# Reading the interface between a nanobody and a bacterial TIR domain

The target was a TIR domain-containing protein from Gammaproteobacteria.

Target sequence: MKIFVSYTTRDSIINHQSLAALVEPISIFGKPFIDLIHNDSEDKQARVESELKESNILLLLRTNSIQYSKWVKWEVTTALNLGIPIKMINVENMMPTNSQLIAAIQG

Starting nanobody, numbered sequentially along the chain: QWQLVESGGGLVQAGGSLRLSCTASGFTFSEYIMGWYRQTAGNEREWVAFINTFGRTLYADSVKGRFTISRDNAKNTVYLQMNSLKPEDTAVYYCAALSQFKFGPSWGQGTPVTVSS

The two are predicted to dock like this:
């Protein structure tokens, strides 16, 4: 199972350190792709497009500024068009717990 | 037809150990993420441990360091070794199987565990 993680860094709770902490728990259920962590390619947009199109679910970290990200909007729209299930976690003051990640990925 | 059968529950004194087993049939066991949940009266089931198809494990904070999940694909069996048991570990323990193609776990019937002080 490939799990594409969608987020915006417009909200400071979302950063390299906080995203890196999600890798281990998500890895139980599938192979995560987190652009800020995993994308070292020269054409980063092309890498995001290929990883999304090959993913089995899109895990959306819905923070306060999510609606202002054109990149997230494109990822969600693309997932809908391809029939890729979208799993959403509301993230305000704390990153998701393992229980929240498990419930979203399973549900 | 899918089937998960838990065993190994019972009554044990605080500080003691139990080993739970769950034997699977009717599906390709090696392709499934296996887990243990537990449920106390009046509450929702809570996850305890998972083991994926590559042998990676995840534990709830309340059991980390005391419980060990393992699997034997040749026997279609997942285990939960429970050490240093506490009265708060008293629950019905459920085996769970998770597929990448179906959301939500499939459940066994449960095995009750009672930890007395």
């Amino acid at each position: 199972m490939k799990i594409f993680v969608s987020y915006t860094t417009r909200d400071s709770i979302i950063n390299h350190q906080s995203l890196a902490a999600l890798v281990e728990p998500i890895s139980i259920f599938g192979k995560p792709f987190i652009d800020l962590i995993h994308n070292d390619s020269e054409d980063k947009q092309a890498r995001v497009e290929s990883e999304l199109k090959e993913s089995n679910i899109l895990l959306l970290l819905r923070t306060n500024s999510i609606q202002y990200s054109k990149w997230v909007k494109w990822e969600v729209t693309t997932a809908l068009n391809l029939g890729i299930p979208i799993k959403m976690i509301n993230v305000e003051n704390m990153m998701p717990t393992n229980s929240q990640l498990i419930a979203a990925i399973q549900g | 037809q899918w089937q998960l059968v838990e065993s190994g529950g019972g009554l044990v004194q605080a500080g003691g150990s139990l080993r739970l087993s769950c034997t699977a049939s009717g599906f390709t066991f090696s392709e499934y993420i296996m887990g243990w949940y537990r449920q106390t009266a009046g509450n929702e089931r809570e996850w305890v441990a998972f083991i994926n198809t590559f042998g990676r494990t995840l534990y709830a904070d309340s059991v980390k360091g005391r419980f060990t999940i393992s699997r034997d694909n040749a026997k279609n069996t997942v285990y939960l070794q429970m050490n240093s048991l506490k009265p708060e570990d008293t629950a019905v323990y459920y085996c769970a199987a998770l597929s990448q193609f179906k959301f939500g776990p499939s459940w066994g019937q449960g095995t009750p565990v009672t930890v007395s002080s």

Every structure and effect described here was predicted by computer rather than measured.

## CDR1, CDR2 and the start of CDR3

The first variant changed the nanobody's Ile33 to Trp, in CDR1, where the isoleucine rested against target Phe29. Predicted affinity fell sharply, and the nanobody could no longer be placed reliably on the target. The indole was probably too large for the space.

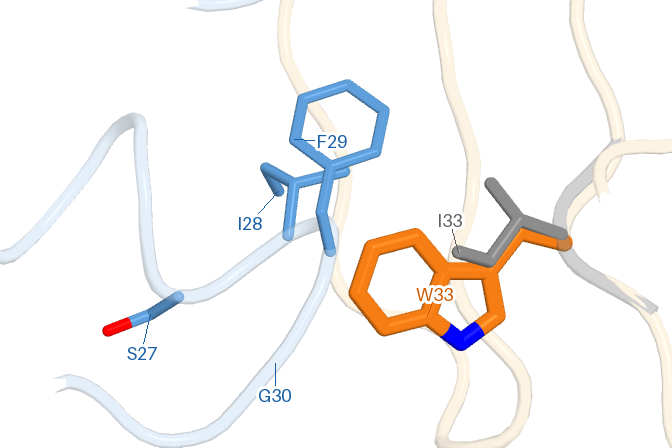
Ile33 to Trp overlaid on the earlier pose, with the old side chain gray, the new one orange, and target residues including Ile28 and Phe29 blue. Only one of the repeated predictions is pictured each time, with dashes for its possible hydrogen bonds; the description keeps to bonds found in a majority of the models.

Returning to the start, the next variant combined Asn52 to His in CDR2 with Leu98 to Arg in CDR3. Asn52 had touched target Ile28, and Leu98 target Phe29 and Gln106. The pair ranked far lower and gave no dependable structure. A charge beside Phe29 may have been costly, but either mutation could have been responsible.

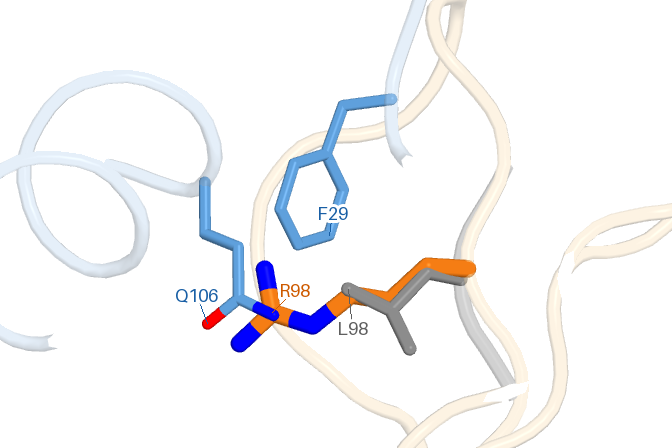
Leu98 to Arg overlaid on the earlier pose, beside target Phe29 and Gln106.

Asn52 to Trp altered that same contact with target Ile28, this time alone. It was predicted to be strongly deleterious, leaving the binding mode uncertain. The position may have little room for a large ring.

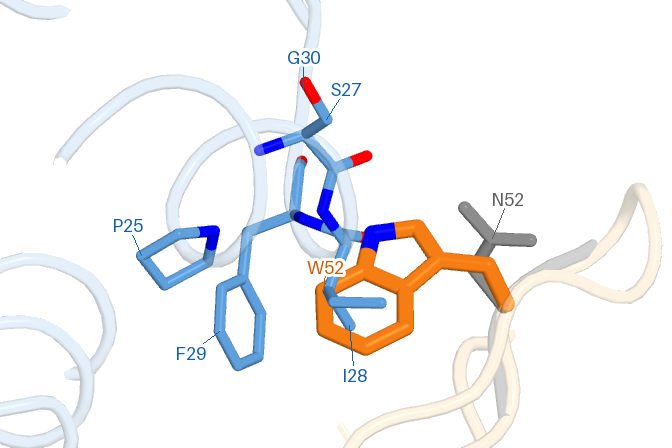
Asn52 to Trp overlaid on the earlier pose, near target Ser27, Ile28 and Phe29.

Arg56 to His replaced a CDR2 residue that only grazed target Ser27 and Ile28. The mutation was predicted to be neutral and was not kept. Histidine just brushed Ile28, suggesting that this peripheral position did not need arginine's charge.

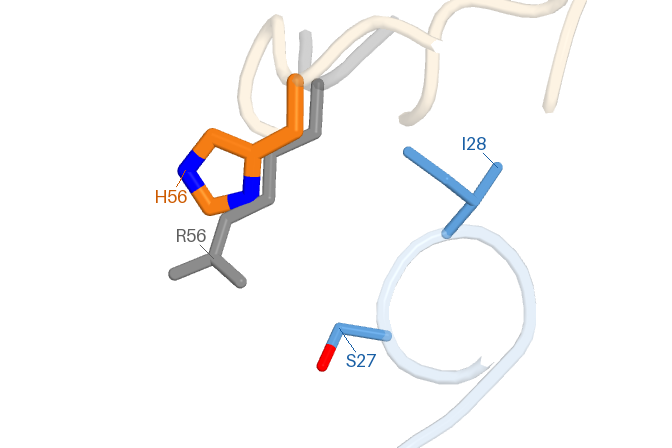
Arg56 to His beside target Ser27 and Ile28.

In CDR3, Gln100 to Ile changed a residue that hydrogen-bonded to the backbone of target Met1. Predicted affinity dropped steeply, with no trustworthy pose. Isoleucine's side chain cannot form hydrogen bonds, so a polar anchor was probably lost.

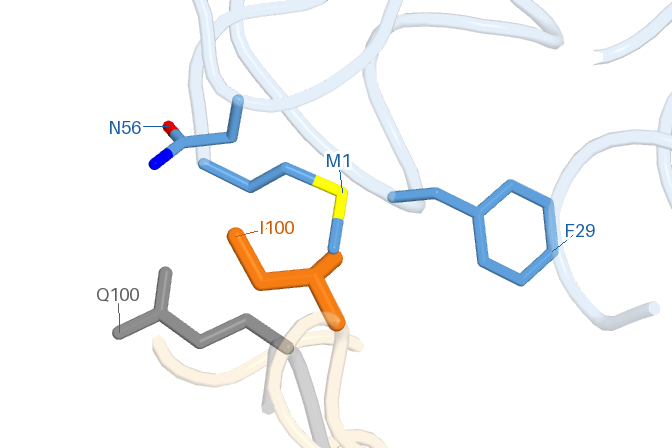
Gln100 to Ile overlaid on the earlier pose, near target Met1, Phe29 and Asn56.

Asn52 to Thr and Arg56 to Ser together placed small hydroxyl side chains at two positions facing target Ile28. This variant ranked far below the start, still the best design so far, and its placement was unclear. The earlier tolerance at position 56 made Asn52 the likelier cause, although serine was never tested alone.

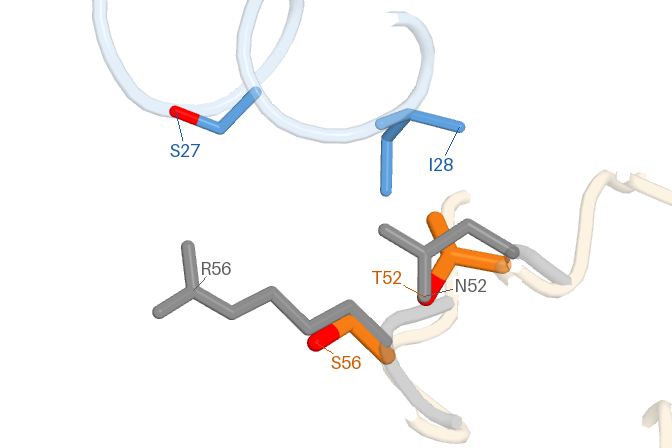
Asn52 to Thr and Arg56 to Ser overlaid on the earlier pose, beside target Ser27 and Ile28.

## The target's termini and the patch around Phe29

Two CDR3 mutations came next, Phe101 to Thr and Phe103 to Leu. Phe101 had no persistent contact, while Phe103 lay against target Ile57, Pro85 and Lys87. Predicted affinity rose, making this the best design so far. Thr101 also lacked a steady partner, and Leu103 now met target Met1. The smaller leucine may have let the loop settle by the target's N-terminus, but neither mutation could be credited separately.

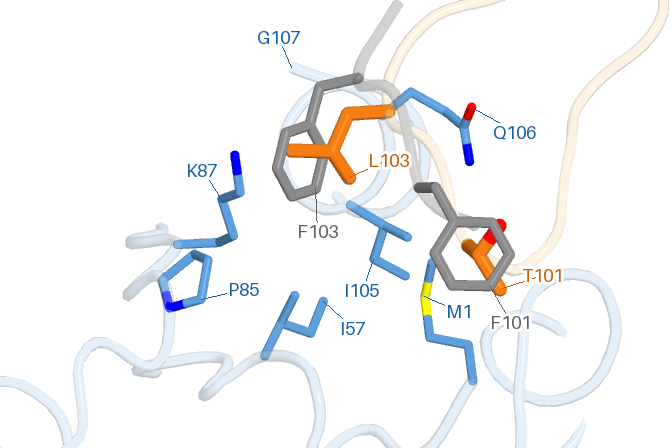
Phe103 to Leu and Phe101 to Thr, with target Met1, Ile57, Pro85, Lys87 and Gln106.

On that background, Phe50 to Trp enlarged a CDR2 ring that sat against target Phe29 and Ile102. It was predicted to destabilize the complex severely, and no reliable arrangement emerged. Phenylalanine probably already filled the space between these helical residues.

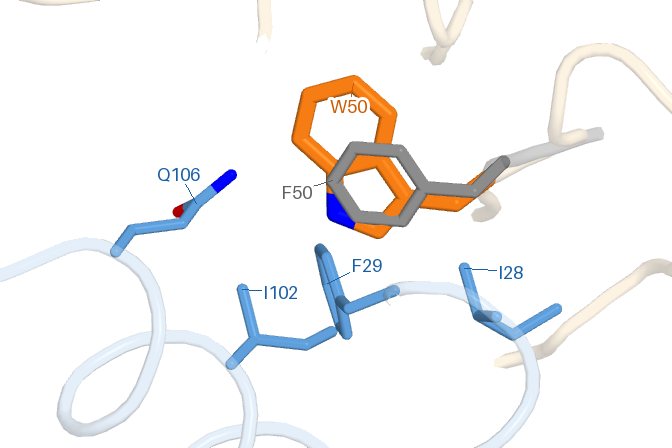
Phe50 to Trp among target Ile28, Phe29, Ile102 and Gln106.

Gly104 to Gln added a side chain where CDR3 had only skimmed target Gln106. The variant ranked far higher and was carried forward. Gln104 hydrogen-bonded to the backbone of Gln106, and binder Leu103 gained a backbone hydrogen bond to the same residue, while binder Leu98 lost its contact with it. The new bonds plausibly fastened the loop to the target's C-terminal end.

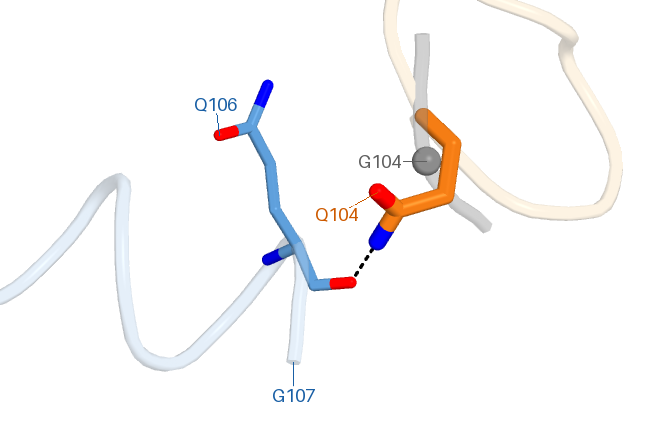
Gly104 to Gln beside target Gln106 and Gly107.

Leu98 to His was then paired with Leu103 to Glu. Both leucines touched target Phe29, and Leu103 also engaged target Met1 and Gln106. Predicted affinity fell greatly, and the complex could not be modelled with confidence. Polar side chains are costly to strip of water, which may explain their poor fit on this hydrophobic patch, though their separate effects were unknown.

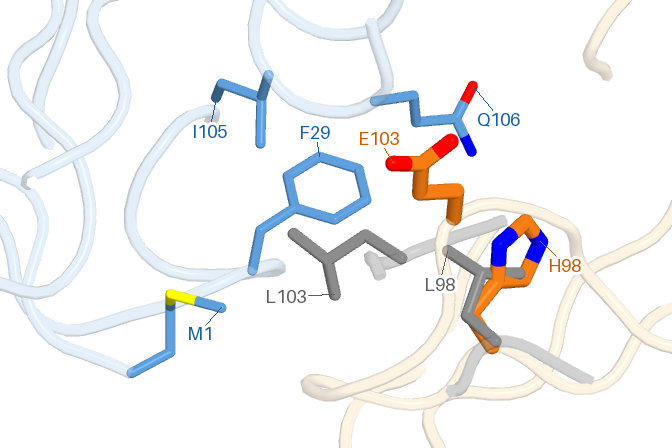
Leu103 to Glu and Leu98 to His overlaid on the earlier pose, near target Met1, Phe29 and Gln106.

## CDR2 and the target helix around Ile28

Another variant joined Leu58 to Val in CDR2 with Thr101 to Val in CDR3. Leu58 had covered target Pro25 and Ile28, whereas Thr101 scarcely reached target Met1. The combination was predicted to be highly deleterious. Val58 touched target Ile28 and Asn98 but not Pro25, and binder Ile33 and Phe50 lost the contacts they had by then made with Ile28. Val101 still only grazed Met1, so a shift caused by the shorter residue at 58 seemed the likelier explanation.

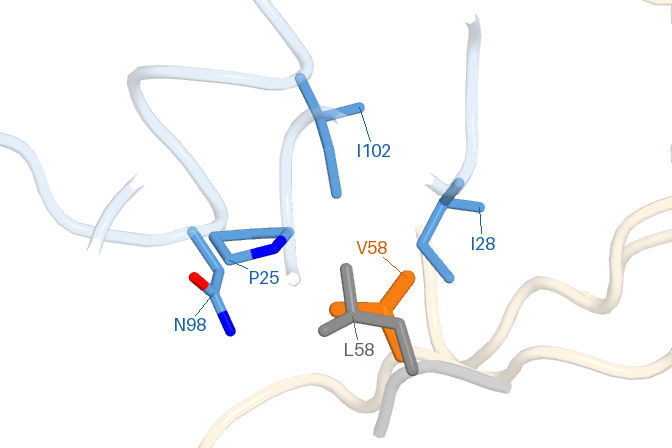
Leu58 to Val with target Pro25, Ile28, Asn98 and Ile102.

Leu58 to Ile and Leu103 to Gly changed both the leucine on target Pro25 and Ile28 and the one on target Met1, Phe29 and Gln106. The result ranked far lower. Ile58 kept both partners and added target Asn98, but Gly103 held no lasting contact. Binder Ile33 and Phe50 again left Ile28, and Asn52 lost a hydrogen bond to the backbone of target Ser27. Removing the side chain at 103 and branching nearer the backbone at 58 may both have contributed.

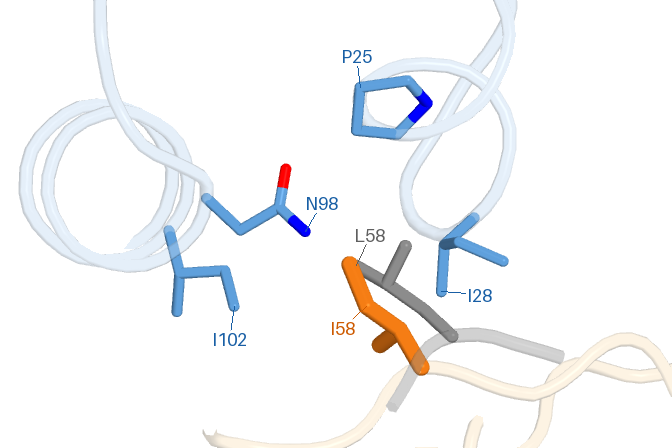
Leu58 to Ile with target Pro25, Ile28, Asn98 and Ile102.

Asn52 to Met replaced the residue that bonded to target Ser27 and leaned on Ile28. Predicted affinity fell a long way, with no convincing pose. Since every variant at 52 had fared poorly, the site appeared to favor the particular size and hydrogen-bonding geometry of asparagine.

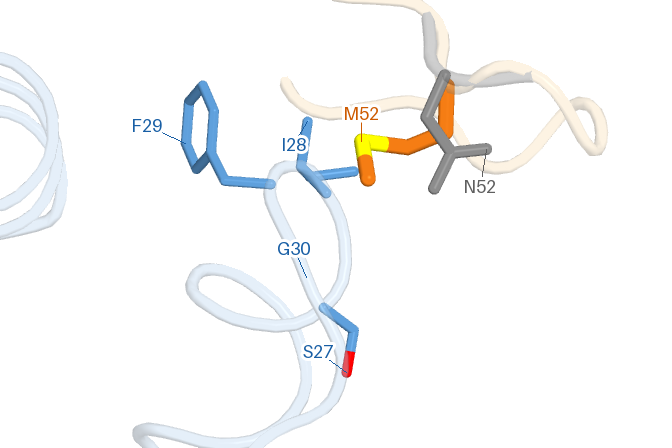
Asn52 to Met overlaid on the earlier pose, near target Ser27, Ile28 and Phe29.

Phe50 to Tyr came together with Leu58 to Arg. Phe50 had contacted target Ile28, Phe29 and Ile102, and Leu58 target Pro25 and Ile28. The pair was predicted to destabilize the complex greatly, leaving its geometry unresolved. Burying either a hydroxyl or a charge on this nonpolar surface could account for that.

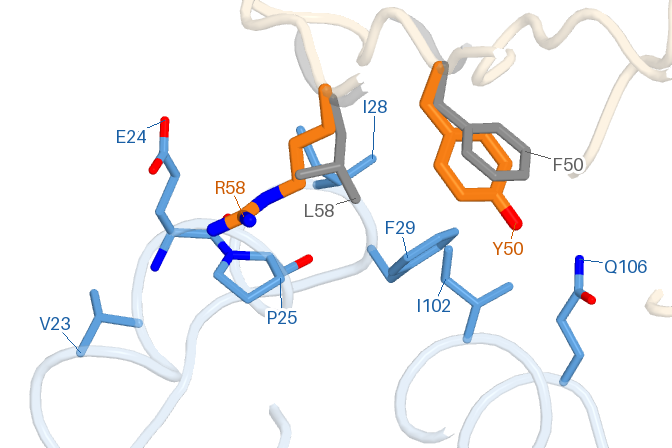
Phe50 to Tyr and Leu58 to Arg overlaid on the earlier pose, near target Pro25, Ile28, Phe29 and Ile102.

## CDR3 around target Gln106

Leu98 to Met exchanged the branched side chain on target Phe29 for a more flexible, still nonpolar one. It was predicted to be beneficial and became part of the best design so far. Met98 itself touched Phe29 and Gln106 only lightly, but binder Leu103 and Pro105 now pressed against Gln106, and Leu58 reached target Glu24. Methionine's own contacts did not explain the gain; it may have let other residues seat more closely.

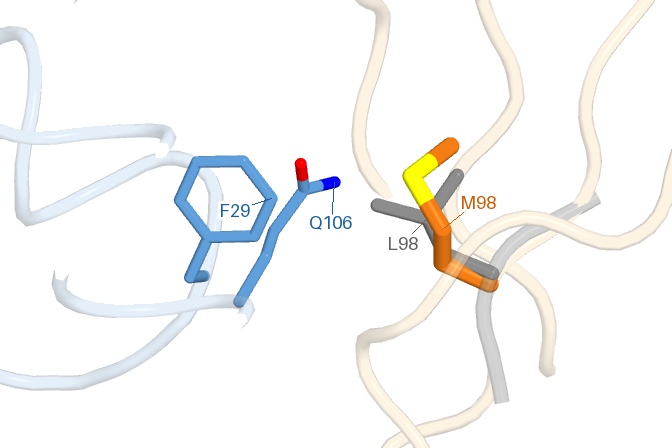
Leu98 to Met beside target Phe29 and Gln106.

Tyr32 to Lys, in CDR1, was combined with Gln104 to Pro. Tyr32 had no regular partner, while Gln104 bonded to the backbone of target Gln106. The variant ranked far lower. Neither new residue held a contact, binder Leu103 lost its bond to Gln106, and Pro105 came away from it, although Leu58 gained target Asn98. The losses clustered around the proline, making it the main suspect.

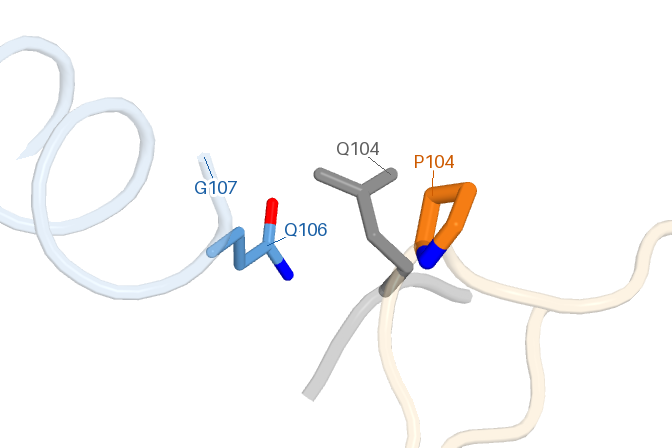
Gln104 to Pro beside target Gln106 and Gly107.

Pro105 to Leu changed the neighboring residue, whose ring lay on target Gln106. Predicted affinity fell, though less steeply. Leu105 made only a glancing contact, binder Leu103 lost both its packing and its bond with Gln106, and Leu58 traded target Glu24 for Asn98. Closer packing of binder Met98 on Phe29 and Gln106 did not compensate. Proline's rigidity probably helped shape the loop here.

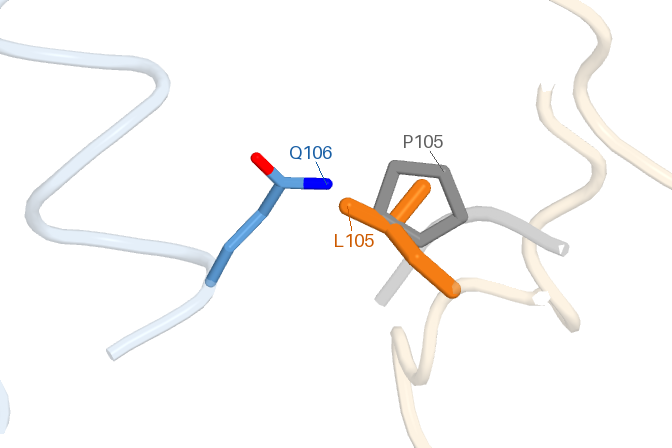
Pro105 to Leu beside target Gln106.

Gln104 to Pro was also made alone, again replacing the hydrogen-bond partner of target Gln106. It was predicted to be strongly deleterious even with Tyr32 intact. Pro104 hardly reached Gln106, and binder Leu103 lost its bond there and its contact with target Phe29, although Gln100 gained packing on target Met1. Proline cannot donate a hydrogen bond and restricts the backbone, which likely disturbed this stretch of CDR3.

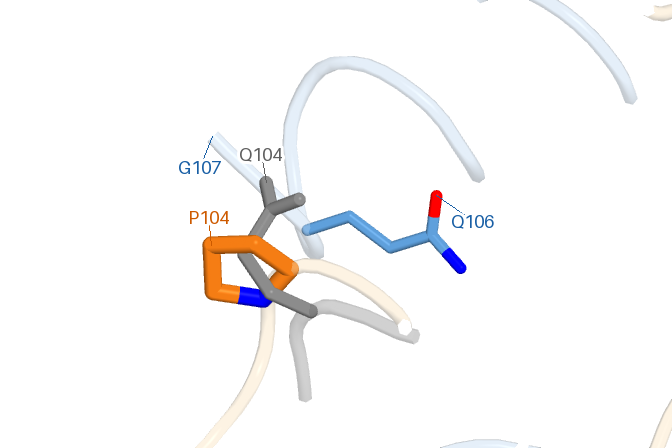
Gln104 to Pro as a single mutation, with target Gln106 and Gly107.

## The whole interface

The best design overall carried Leu98 to Met, Phe101 to Thr, Phe103 to Leu and Gly104 to Gln. It ranked far above the start, and its interface was predicted with confidence.

Final sequence: QWQLVESGGGLVQAGGSLRLSCTASGFTFSEYIMGWYRQTAGNEREWVAFINTFGRTLYADSVKGRFTISRDNAKNTVYLQMNSLKPEDTAVYYCAAMSQTKLQPSWGQGTPVTVSS

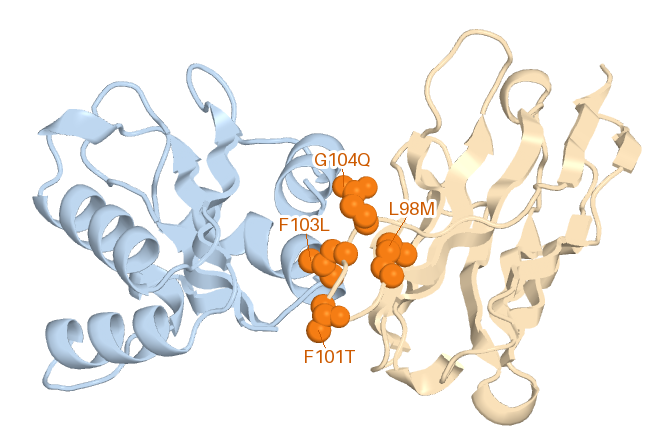
The final complex, with the target pale blue, the nanobody pale orange and the side chains that differ from the start as orange spheres.

The predictions favored closely fitted hydrophobic side chains over target Pro25, Ile28, Phe29 and Ile102, supplied by binder Ile33, Phe50 and Leu58, with Asn52 bonding to the target backbone alongside. Two framework residues also took part but were never varied: Trp47 against target Asn98, Ser99 and Ile102, and Tyr37 bonding to target Gln106.

In CDR3, the predictions favored glutamines at 100 and 104 to bond to the backbone of target Met1 and Gln106, a leucine at 103 spanning those residues and Phe29, a flexible nonpolar methionine at 98, and proline at 105. They argued against tryptophan at 33 or 50, replacing Asn52 or Gln100, and proline at 104. On the less direct evidence of paired mutations, they also disfavored charges at 58, 98 and 103, beta-branched residues at 58, and glycine at 103.